The starting design was a 92-residue minibinder that laid two helices against its target, an addiction module toxin of the RelE/StbE family from Bacillaceae.

Target sequence: MVELRWSLLAAEDLENICLYIEKDSGRYARIIAQEIVGMVDSIPAFPYSGRMVPKYNSEFIREKIIKSYRVIYRIHEEYIEVVRILHQSKQLKDNLEE

Starting binder sequence: QQQQQQQQQQTIEEAEKLLTQLQKFEPFEKALMSLLQQLKKRLKEMVQSGGSEEEIEEAEERIKKFQKMYERSKKEHKKLFKLFFQLIEQQQ

The predicted pose of the binder on its target:
């Protein structure tokens, strides 16, 4: 069974996502945290099922999407590291409204 | 009679929604504990290697925030379990 590790940046990303959502709803922040963490916990079962991230041009850097959040992770020989959790659709909306 | 049938359907739907939510708490709480263990291990290593006071304080604050998230999850889990159990008893 492959170990799952969280980078400090990914932990910070999750914290910030939850704080942002809590402004509107603490219950929804919990639901989103559950969805993100649930997907992260599932990654070791099928590490290569995520899509490659073109920017890094590596088979070992993958992403999965849950509820408009990109979970980016790196596959190592003995462990998998969650590297970042980024909100996709919010940044796109902000640009379009300008 | 129609009101009773409609009310029973609403209760069944509520119980199903609660069950779906309840099933997500245990895996989430396990994963949070694993994350907390990793963060605490890294804090210990940071202190041993002479990390800056700013880095150590940030790590401690992050651990506190995830601990609060864990405690909130446990509280809500217990609350929803009570509600689900009460709805199940009413169905009998």
């Amino acid at each position: 069974m492959v170990e799952l590790r969280w980078s400090l940046l990914a932990a910070e990303d999750l914290e910030n996502i939850c704080l942002y959502i809590e402004k509107d709803s603490g219950r929804y922040a919990r639901i989103i945290a559950q969805e993100i963490v649930g997907m992260v916990d599932s990654i070791p079962a099928f590490p290569y099922s995520g899509r490659m991230v073109p920017k890094y041009n590596s088979e070992f850097i993958r992403e999965k999407i849950i509820k408009s959040y990109r979970v980016i992770y790196r596959i190592h020989e003995e462990y998998i590291e969650v590297v970042r959790i980024l909100h996709q659709s919010k940044q796109l909306k902000d640009n379009l409204e300008e | 009679q129609q009101q009773q049938q409609q009310q029973q359907q609403q209760t069944i739907e509520e119980a199903e929604k609660l069950l779906t939510q309840l099933q997500k708490f245990e895996p989430f709480e396990k994963a949070l504990m694993s994350l907390l263990q990793q963060l605490k291990k890294r804090l210990k290593e940071m202190v041993q290697s002479g990390g800056s006071e700013e880095e150590i304080e940030e790590a401690e604050e992050r651990i506190k925030k995830f601990q609060k998230m864990y405690e909130r999850s446990k509280k809500e889990h217990k609350k929803l379990f009570k509600l689900f159990f009460q709805l199940i008893e009413q169905q009998q």

On binder helix 1, F25, F28 and L35 covered target R30, A33, Q34, V37 and W6, while K24 paired with target E35, and Q38 and R42 hydrogen-bonded to the backbone of a target strand. On helix 2, F66 and M69 rested against target A11, L14, E15 and C18, flanked by salt bridges to target E15, E22 and R30.

All structures and effects described here were computed, not measured, and real binding may differ. Each round mutated the best design so far, termed the parent, and mutations were carried forward only where stated.

## Round 1

F66A+R72F was predicted to loosen the binder's hold greatly. In the parent, F66 lay across target A11, L14 and E15, and R72 formed a salt bridge with target E22. The variant could not be placed reliably. Losing the aromatic ring at 66, the charge at 72 or both may have been responsible.

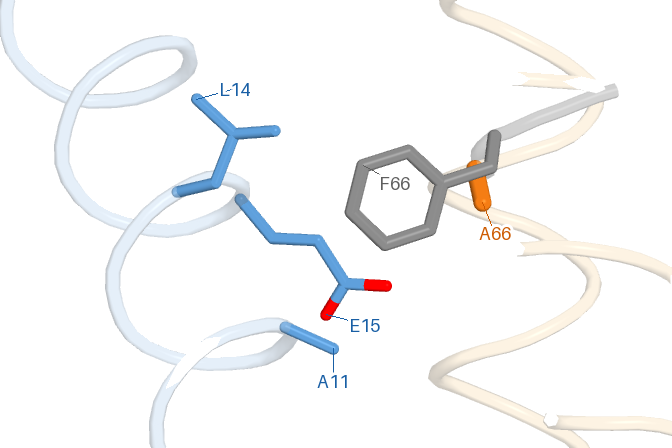
F66A beside target A11, L14 and E15, with the old side chain in gray, the new one in orange and target residues in blue. Only one of the repeated predictions is pictured each time, with dashes for its possible hydrogen bonds; some don't hold up in repeat predictions, and the text doesn't count them.

## Round 2

Q38T appeared detrimental to predicted binding. The glutamine had hydrogen-bonded to the backbone of target L4 and W6 and leaned on R5, whereas the variant had no well-defined binding mode. Threonine is also polar, but was probably too short to reach this strand.

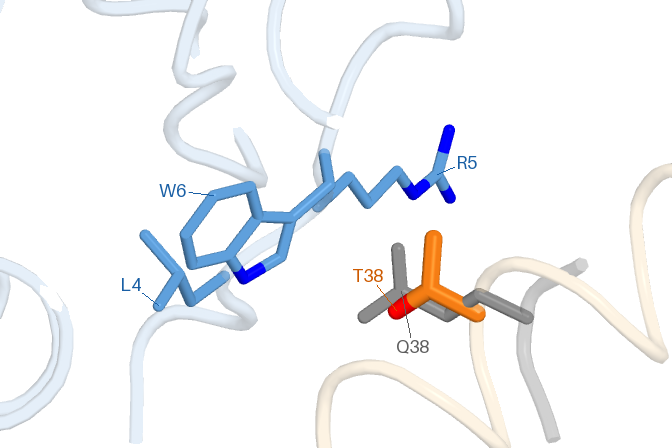
Q38T with target L4, R5 and W6.

## Round 3

K24A+F25W was expected to weaken binding. K24 had paired with target E35, and F25 had rested against target R30. Alanine cannot form that salt bridge, and tryptophan needs more room than phenylalanine, but the variant's placement was too uncertain to show which mattered.

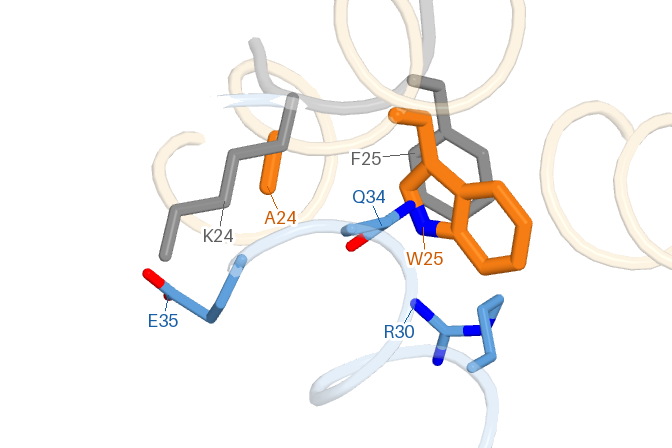
F25W and K24A, overlaid on the parent's pose, near target R30, Q34 and E35.

## Round 4

Versus the parent, Q21N+L35M+R72Y was modelled as the weaker binder. M35 kept contact with target W6 and reached A11, but Y72 lost the bridge to target E22, and N21 gave up a marginal contact with target R30. Binder Q38 and R42 also lost hydrogen bonds to the backbone of target L4 and W6, respectively. These polar losses may have outweighed the added packing.

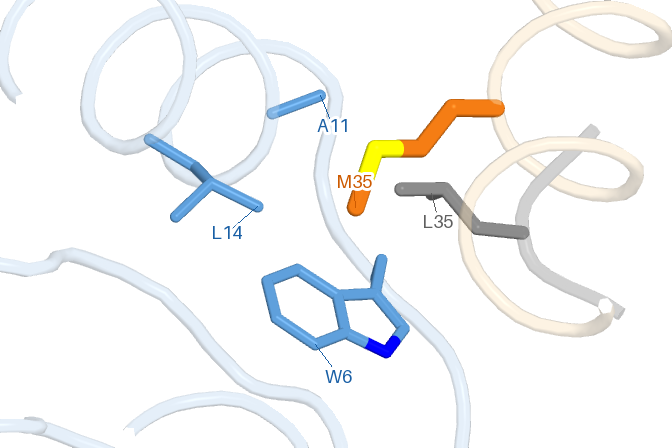
L35M among target W6, A11 and L14.

## Round 5

With K24F+R42G+R72M, the computed hold was far looser. The mutations removed the partners of target E35 and E22, along with the arginine that bonded to the target W6 backbone and lay against S7 and L8. No dependable complex emerged. Glycine, which tends to destabilize helices, may have added to the cost.

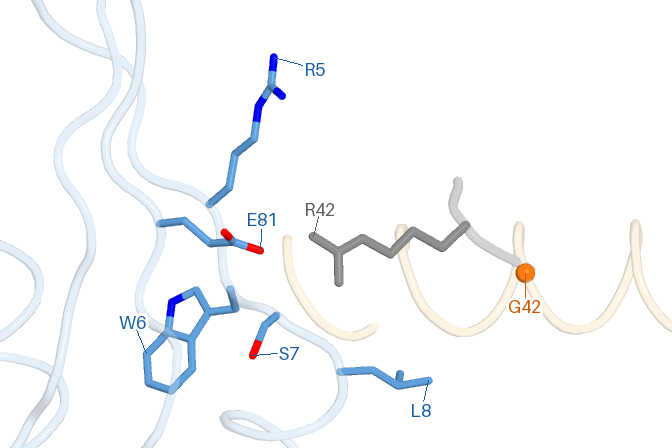
R42G near target R5, W6, S7, L8 and E81.

## Round 6

Q9G+K65R appeared beneficial to predicted binding and became the parent. R65 preserved the lysine's salt bridge and packing with target E15 and also reached target L19, although binder R62 lost touch with target A11. Position 9 had no consistent target contact before or after. The longer arginine was therefore the likelier contributor, though it was not tested alone.

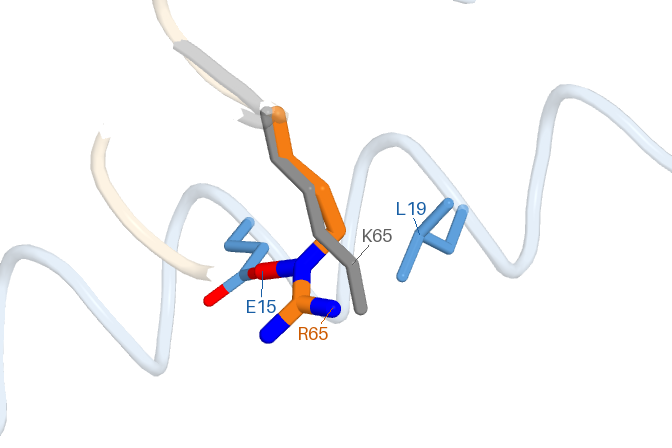
K65R with target E15 and L19.

## Round 7

L35K+R42V was expected to weaken binding severely. L35 had packed against target W6, and R42 had engaged the backbone of that residue and the nearby L8. The variant found no clear position on the target, plausibly because lysine brought charge to a nonpolar contact and the valine side chain could not hydrogen-bond.

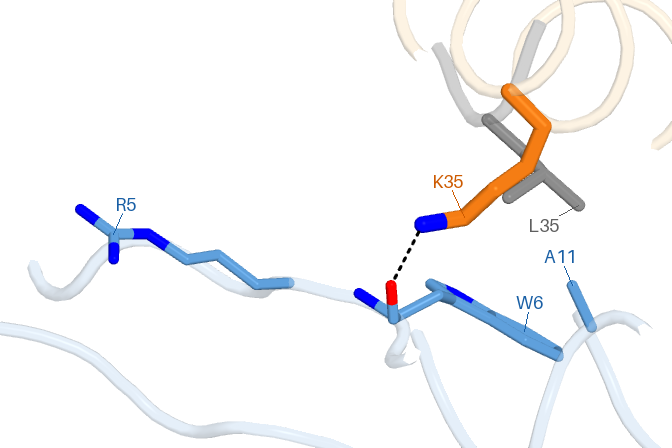
L35K near target R5, W6 and A11.

## Round 8

Relative to the parent, K24A+R42K+F66M was predicted to be the weaker binder. A24 touched target Q34 instead of bridging to E35, and K42 retained target L8 but lost the bond to the W6 backbone. M66 only grazed target A11 and E15, suggesting that it filled the phenylalanine's site poorly. A new bridge from binder R62 to target E12 apparently did not compensate.

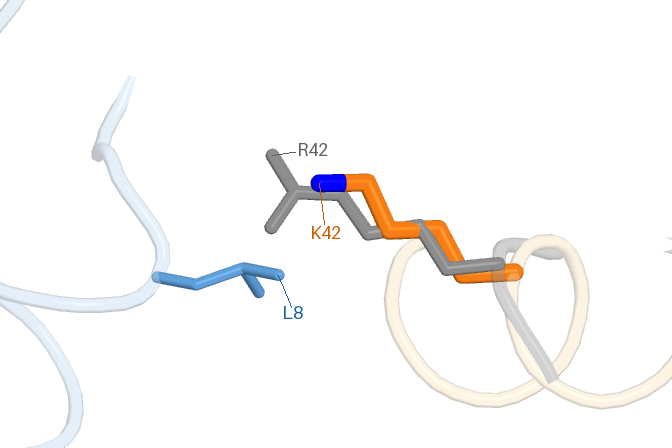
R42K beside target L8, with the parent overlaid on the variant's pose.

## Round 9

A31L+E76K loosened the modelled hold. Where alanine had only brushed target V37, L31 packed against both V37 and W6. However, binder L35, Q38 and R42 lost their packing or hydrogen bonds to target W6, as though the larger residue had crowded them out. K76 also placed a positive charge beside target R30, a likely source of repulsion.

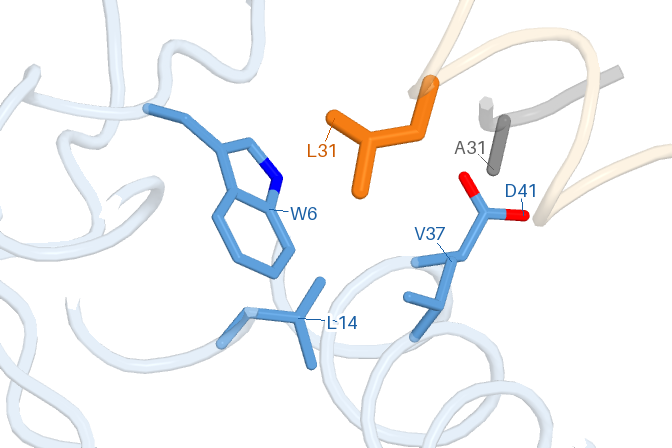
A31L among target W6, L14, V37 and D41.

## Round 10

F28Y+A59Q+R62M appeared favorable for predicted binding and was carried forward. M62 exchanged a salt bridge with target E15 for packing against L8, A11 and E12, a partly nonpolar surface that may suit methionine. Y28 kept target A33 but traded Q34 and V37 for R30, and Q59 just reached target L8.

The binder also shifted, bringing its P27 and A31 against target Q34 and V37 and letting its S34 hydrogen-bond to target D41. The bridge to target E35 and the bonds to the W6 backbone were lost. No single mutation could be credited.

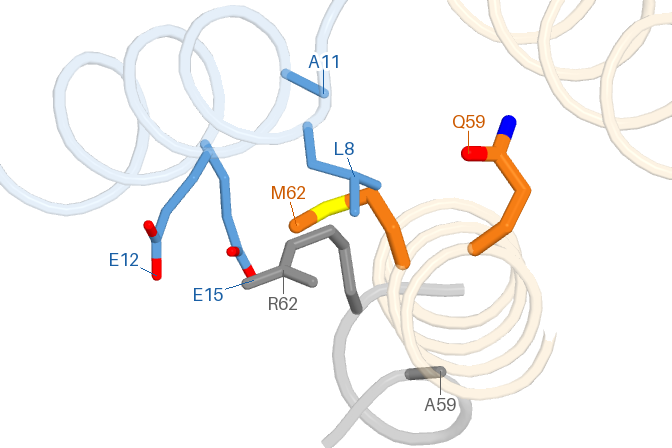
R62M and A59Q with target L8, A11, E12 and E15.

## Round 11

L35V was expected to strengthen binding and was retained. Leucine had contacted target W6, whereas valine contacted both W6 and V37. Further along the helix, binder Q38 packed against target L4, and binder K41 and E45 formed salt bridges with target E3 and R5. The shorter nonpolar side chain probably let helix 1 settle closer to the strand.

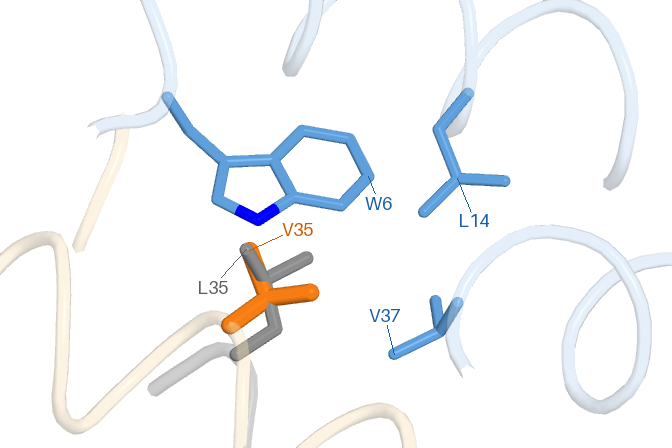
L35V among target W6, L14 and V37.

## Round 12

Against the parent, Q38H+R42I+F66A was modelled as much the weaker binder. Q38 and R42 had covered target L4, R5 and W6, while F66 had covered target A11, L14 and E15. No trustworthy placement was obtained, perhaps because both helices lost support at once. The result echoed round 1, although neither round isolated F66A.

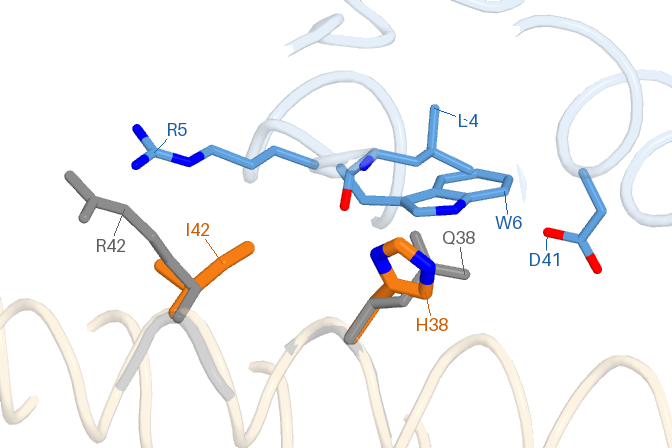
Q38H and R42I, overlaid on the parent's pose, near target L4, R5, W6 and D41.

## Round 13

The predicted effect of R42Y was a looser hold. R42 had packed against target R5 despite their like charges. Tyrosine kept that packing without the charge, and new contacts appeared elsewhere, including binder Y28 with target C18 and binder Q38 with target W6. The contacts did not explain the decline.

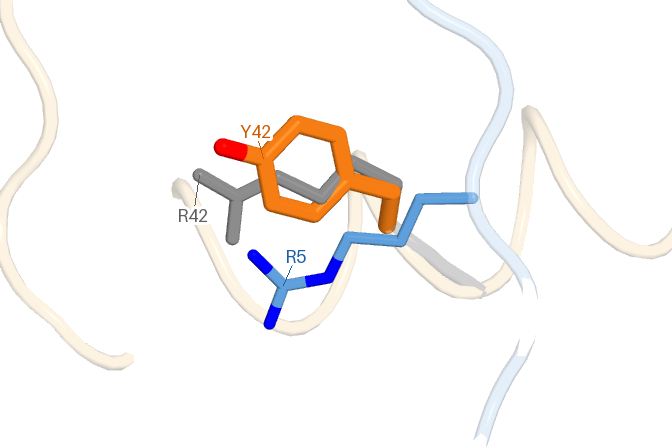
R42Y beside target R5.

## Round 14

Y28M+Q38R+K41M appeared highly detrimental to modelled binding. M28 kept target R30 and A33 and added Q34, but R38 left target L4 and W6 to pair with D41, and M41 lost the bridge to target E3. Binder S34, V35 and E45 also lost their links to target D41, V37 and R5, respectively. Together, these changes suggested a poorer fit of helix 1 along the strand.

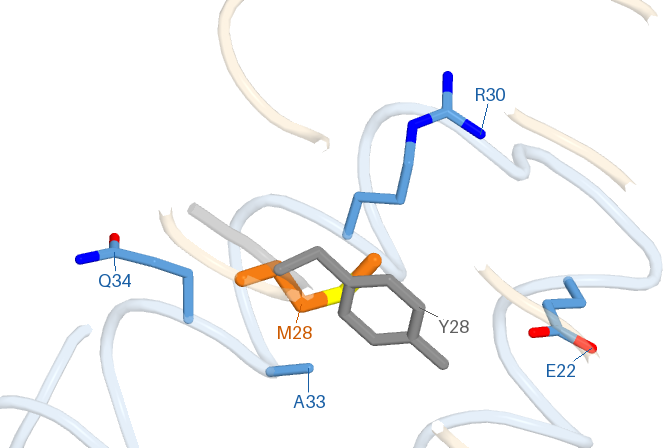
Y28M with target E22, R30, A33 and Q34.

## Round 15

K41H+M62K+M69I was expected to weaken binding sharply. K41 had paired with target E3, while the two methionines had lined the target helix from L8 to C18. The variant's position was unresolved. A mostly neutral histidine, a charge near target L8 and A11, and a shorter, branched residue at 69 were all plausible liabilities.

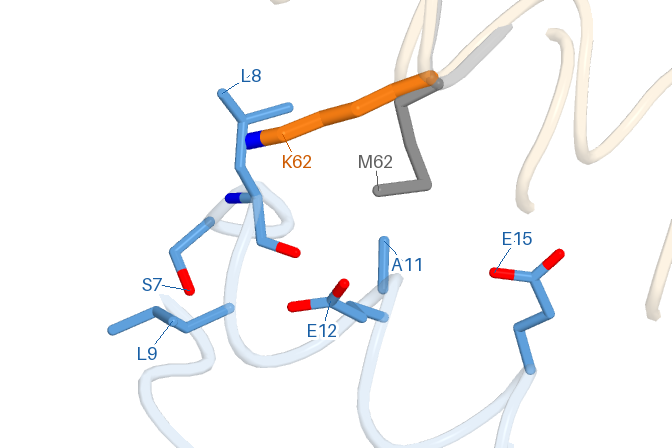
M62K, overlaid on the parent's pose, near target L8, A11, E12 and E15.

## Round 16

Versus the parent, V35M+R72Q was predicted to be a far weaker binder. M35 touched target W6 and A11 rather than W6 and V37, binder Q38 lost target L4, and Q72 did not replace the bridge to target E22. The longer residue at 35 may have partly undone the fit gained in round 11, but the lost charge pair could also have mattered.

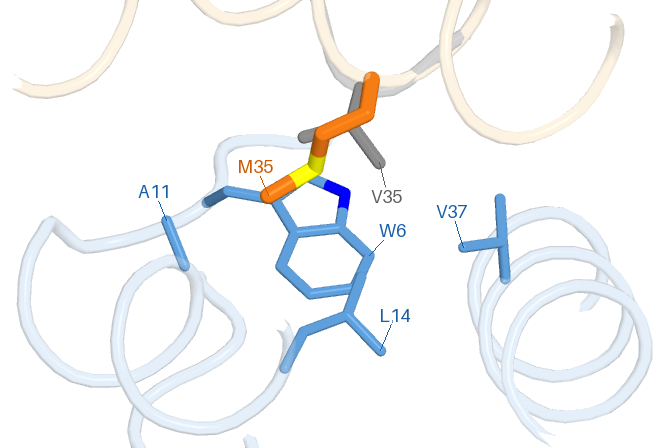
V35M among target W6, A11, L14 and V37.

## Round 17

With Y28Q+R42D, the computed hold became much looser. Y28 had lain against target R30 and A33, and R42 against target R5. Although aspartate could in principle pair with that arginine, no convincing complex formed. Loss of the aromatic surface at 28, or aspartate's short reach and low helix propensity, might account for this.

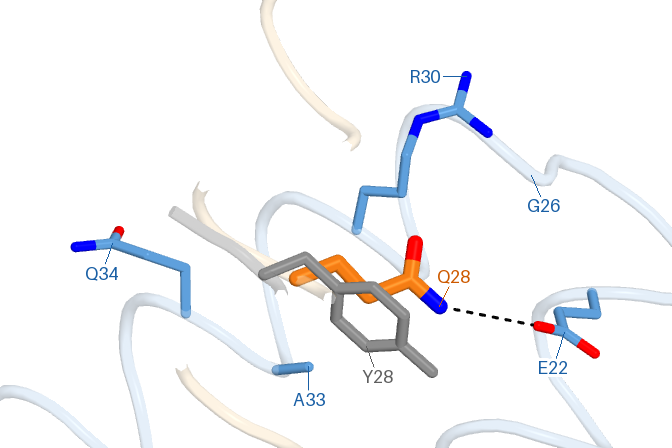
Y28Q near target E22, G26, R30, A33 and Q34.

## Round 18

Q21E+K24Y appeared beneficial to predicted binding and became the parent. Q21 had only skimmed target R27 and R30, whereas E21 formed salt bridges with both and packed against R27. Y24 kept the lysine's contact with target I31 and added R27. Adding an acid and replacing a positive residue with a ring probably suited this basic patch, though the two contributions were not separated.

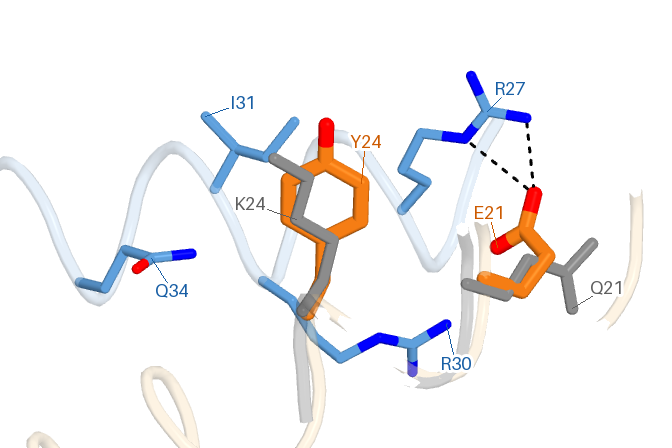
K24Y and Q21E with target R27, R30, I31 and Q34.

## Round 19

R42W+R65V was expected to weaken binding greatly. W42 kept contact with target R5 and added E3. V65 touched target A11 and E15 but gave up the arginine's salt bridges to E12 and E15. Binder S34, V35 and Q38 also lost contacts with target D41, V37 and L4, respectively. The new packing seemed a poor exchange for these interactions.

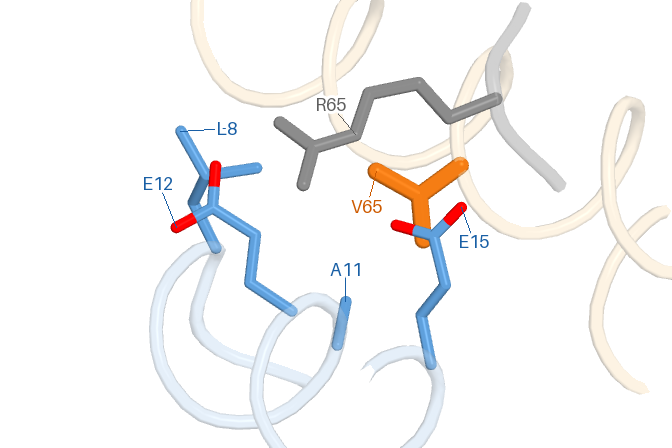
R65V near target L8, A11, E12 and E15.

## The resulting design

The best design came from round 18 and carried Q9G+Q21E+K24Y+F28Y+L35V+A59Q+R62M+K65R. It was predicted to bind far better than the starting design, and its interface was modelled with confidence.

Final binder sequence: QQQQQQQQGQTIEEAEKLLTELQYFEPYEKALMSVLQQLKKRLKEMVQSGGSEEEIEEQEEMIKRFQKMYERSKKEHKKLFKLFFQLIEQQQ

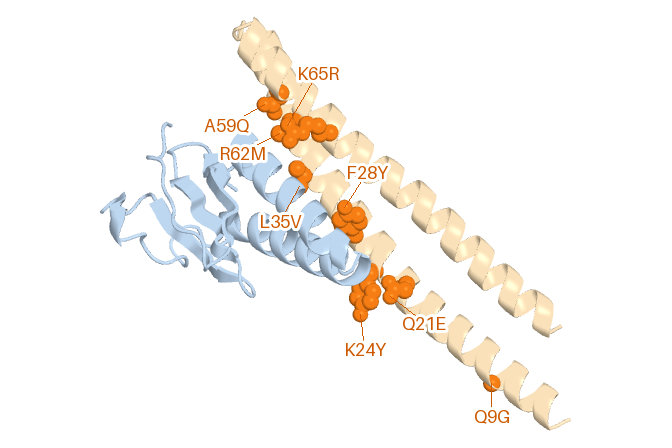
The final complex, with the target in pale blue, the binder in pale orange and side chains that differ from the start as orange spheres.

## What the predictions favored

On binder helix 1, the predictions favored an acid at 21 facing target R27 and R30, followed by aromatic residues at 24, 25 and 28 over target R27, R30, I31 and A33. Compact nonpolar residues, alanine at 31 and valine at 35, suited the surface around target W6 and V37; L35V was the only gain traced to a single mutation. Beyond these, the favored surface was polar, with binder S34 and Q38 hydrogen-bonding to target D41, and binder Q38, K41, R42 and E45 lining the target strand from E3 to W6.

On helix 2, they favored methionine at 62, phenylalanine at 66 and methionine at 69, a nonpolar ridge against target L8, A11, L14 and C18. Arginines at binder 65 and 72 complemented the bordering target acids E12, E15 and E22.

The clearest mutations to avoid were Q38T and R42Y, each unfavorable alone. Every variant that replaced binder R42 fared worse, despite that residue's eventual proximity to target R5. With less certainty, because they were tested only in combination, the predictions also disfavored a larger residue at 31, methionine or lysine at 35, lysine at 62 or 76, removal of the ring at 28 or 66, and loss of positive charge at 41, 65 or 72.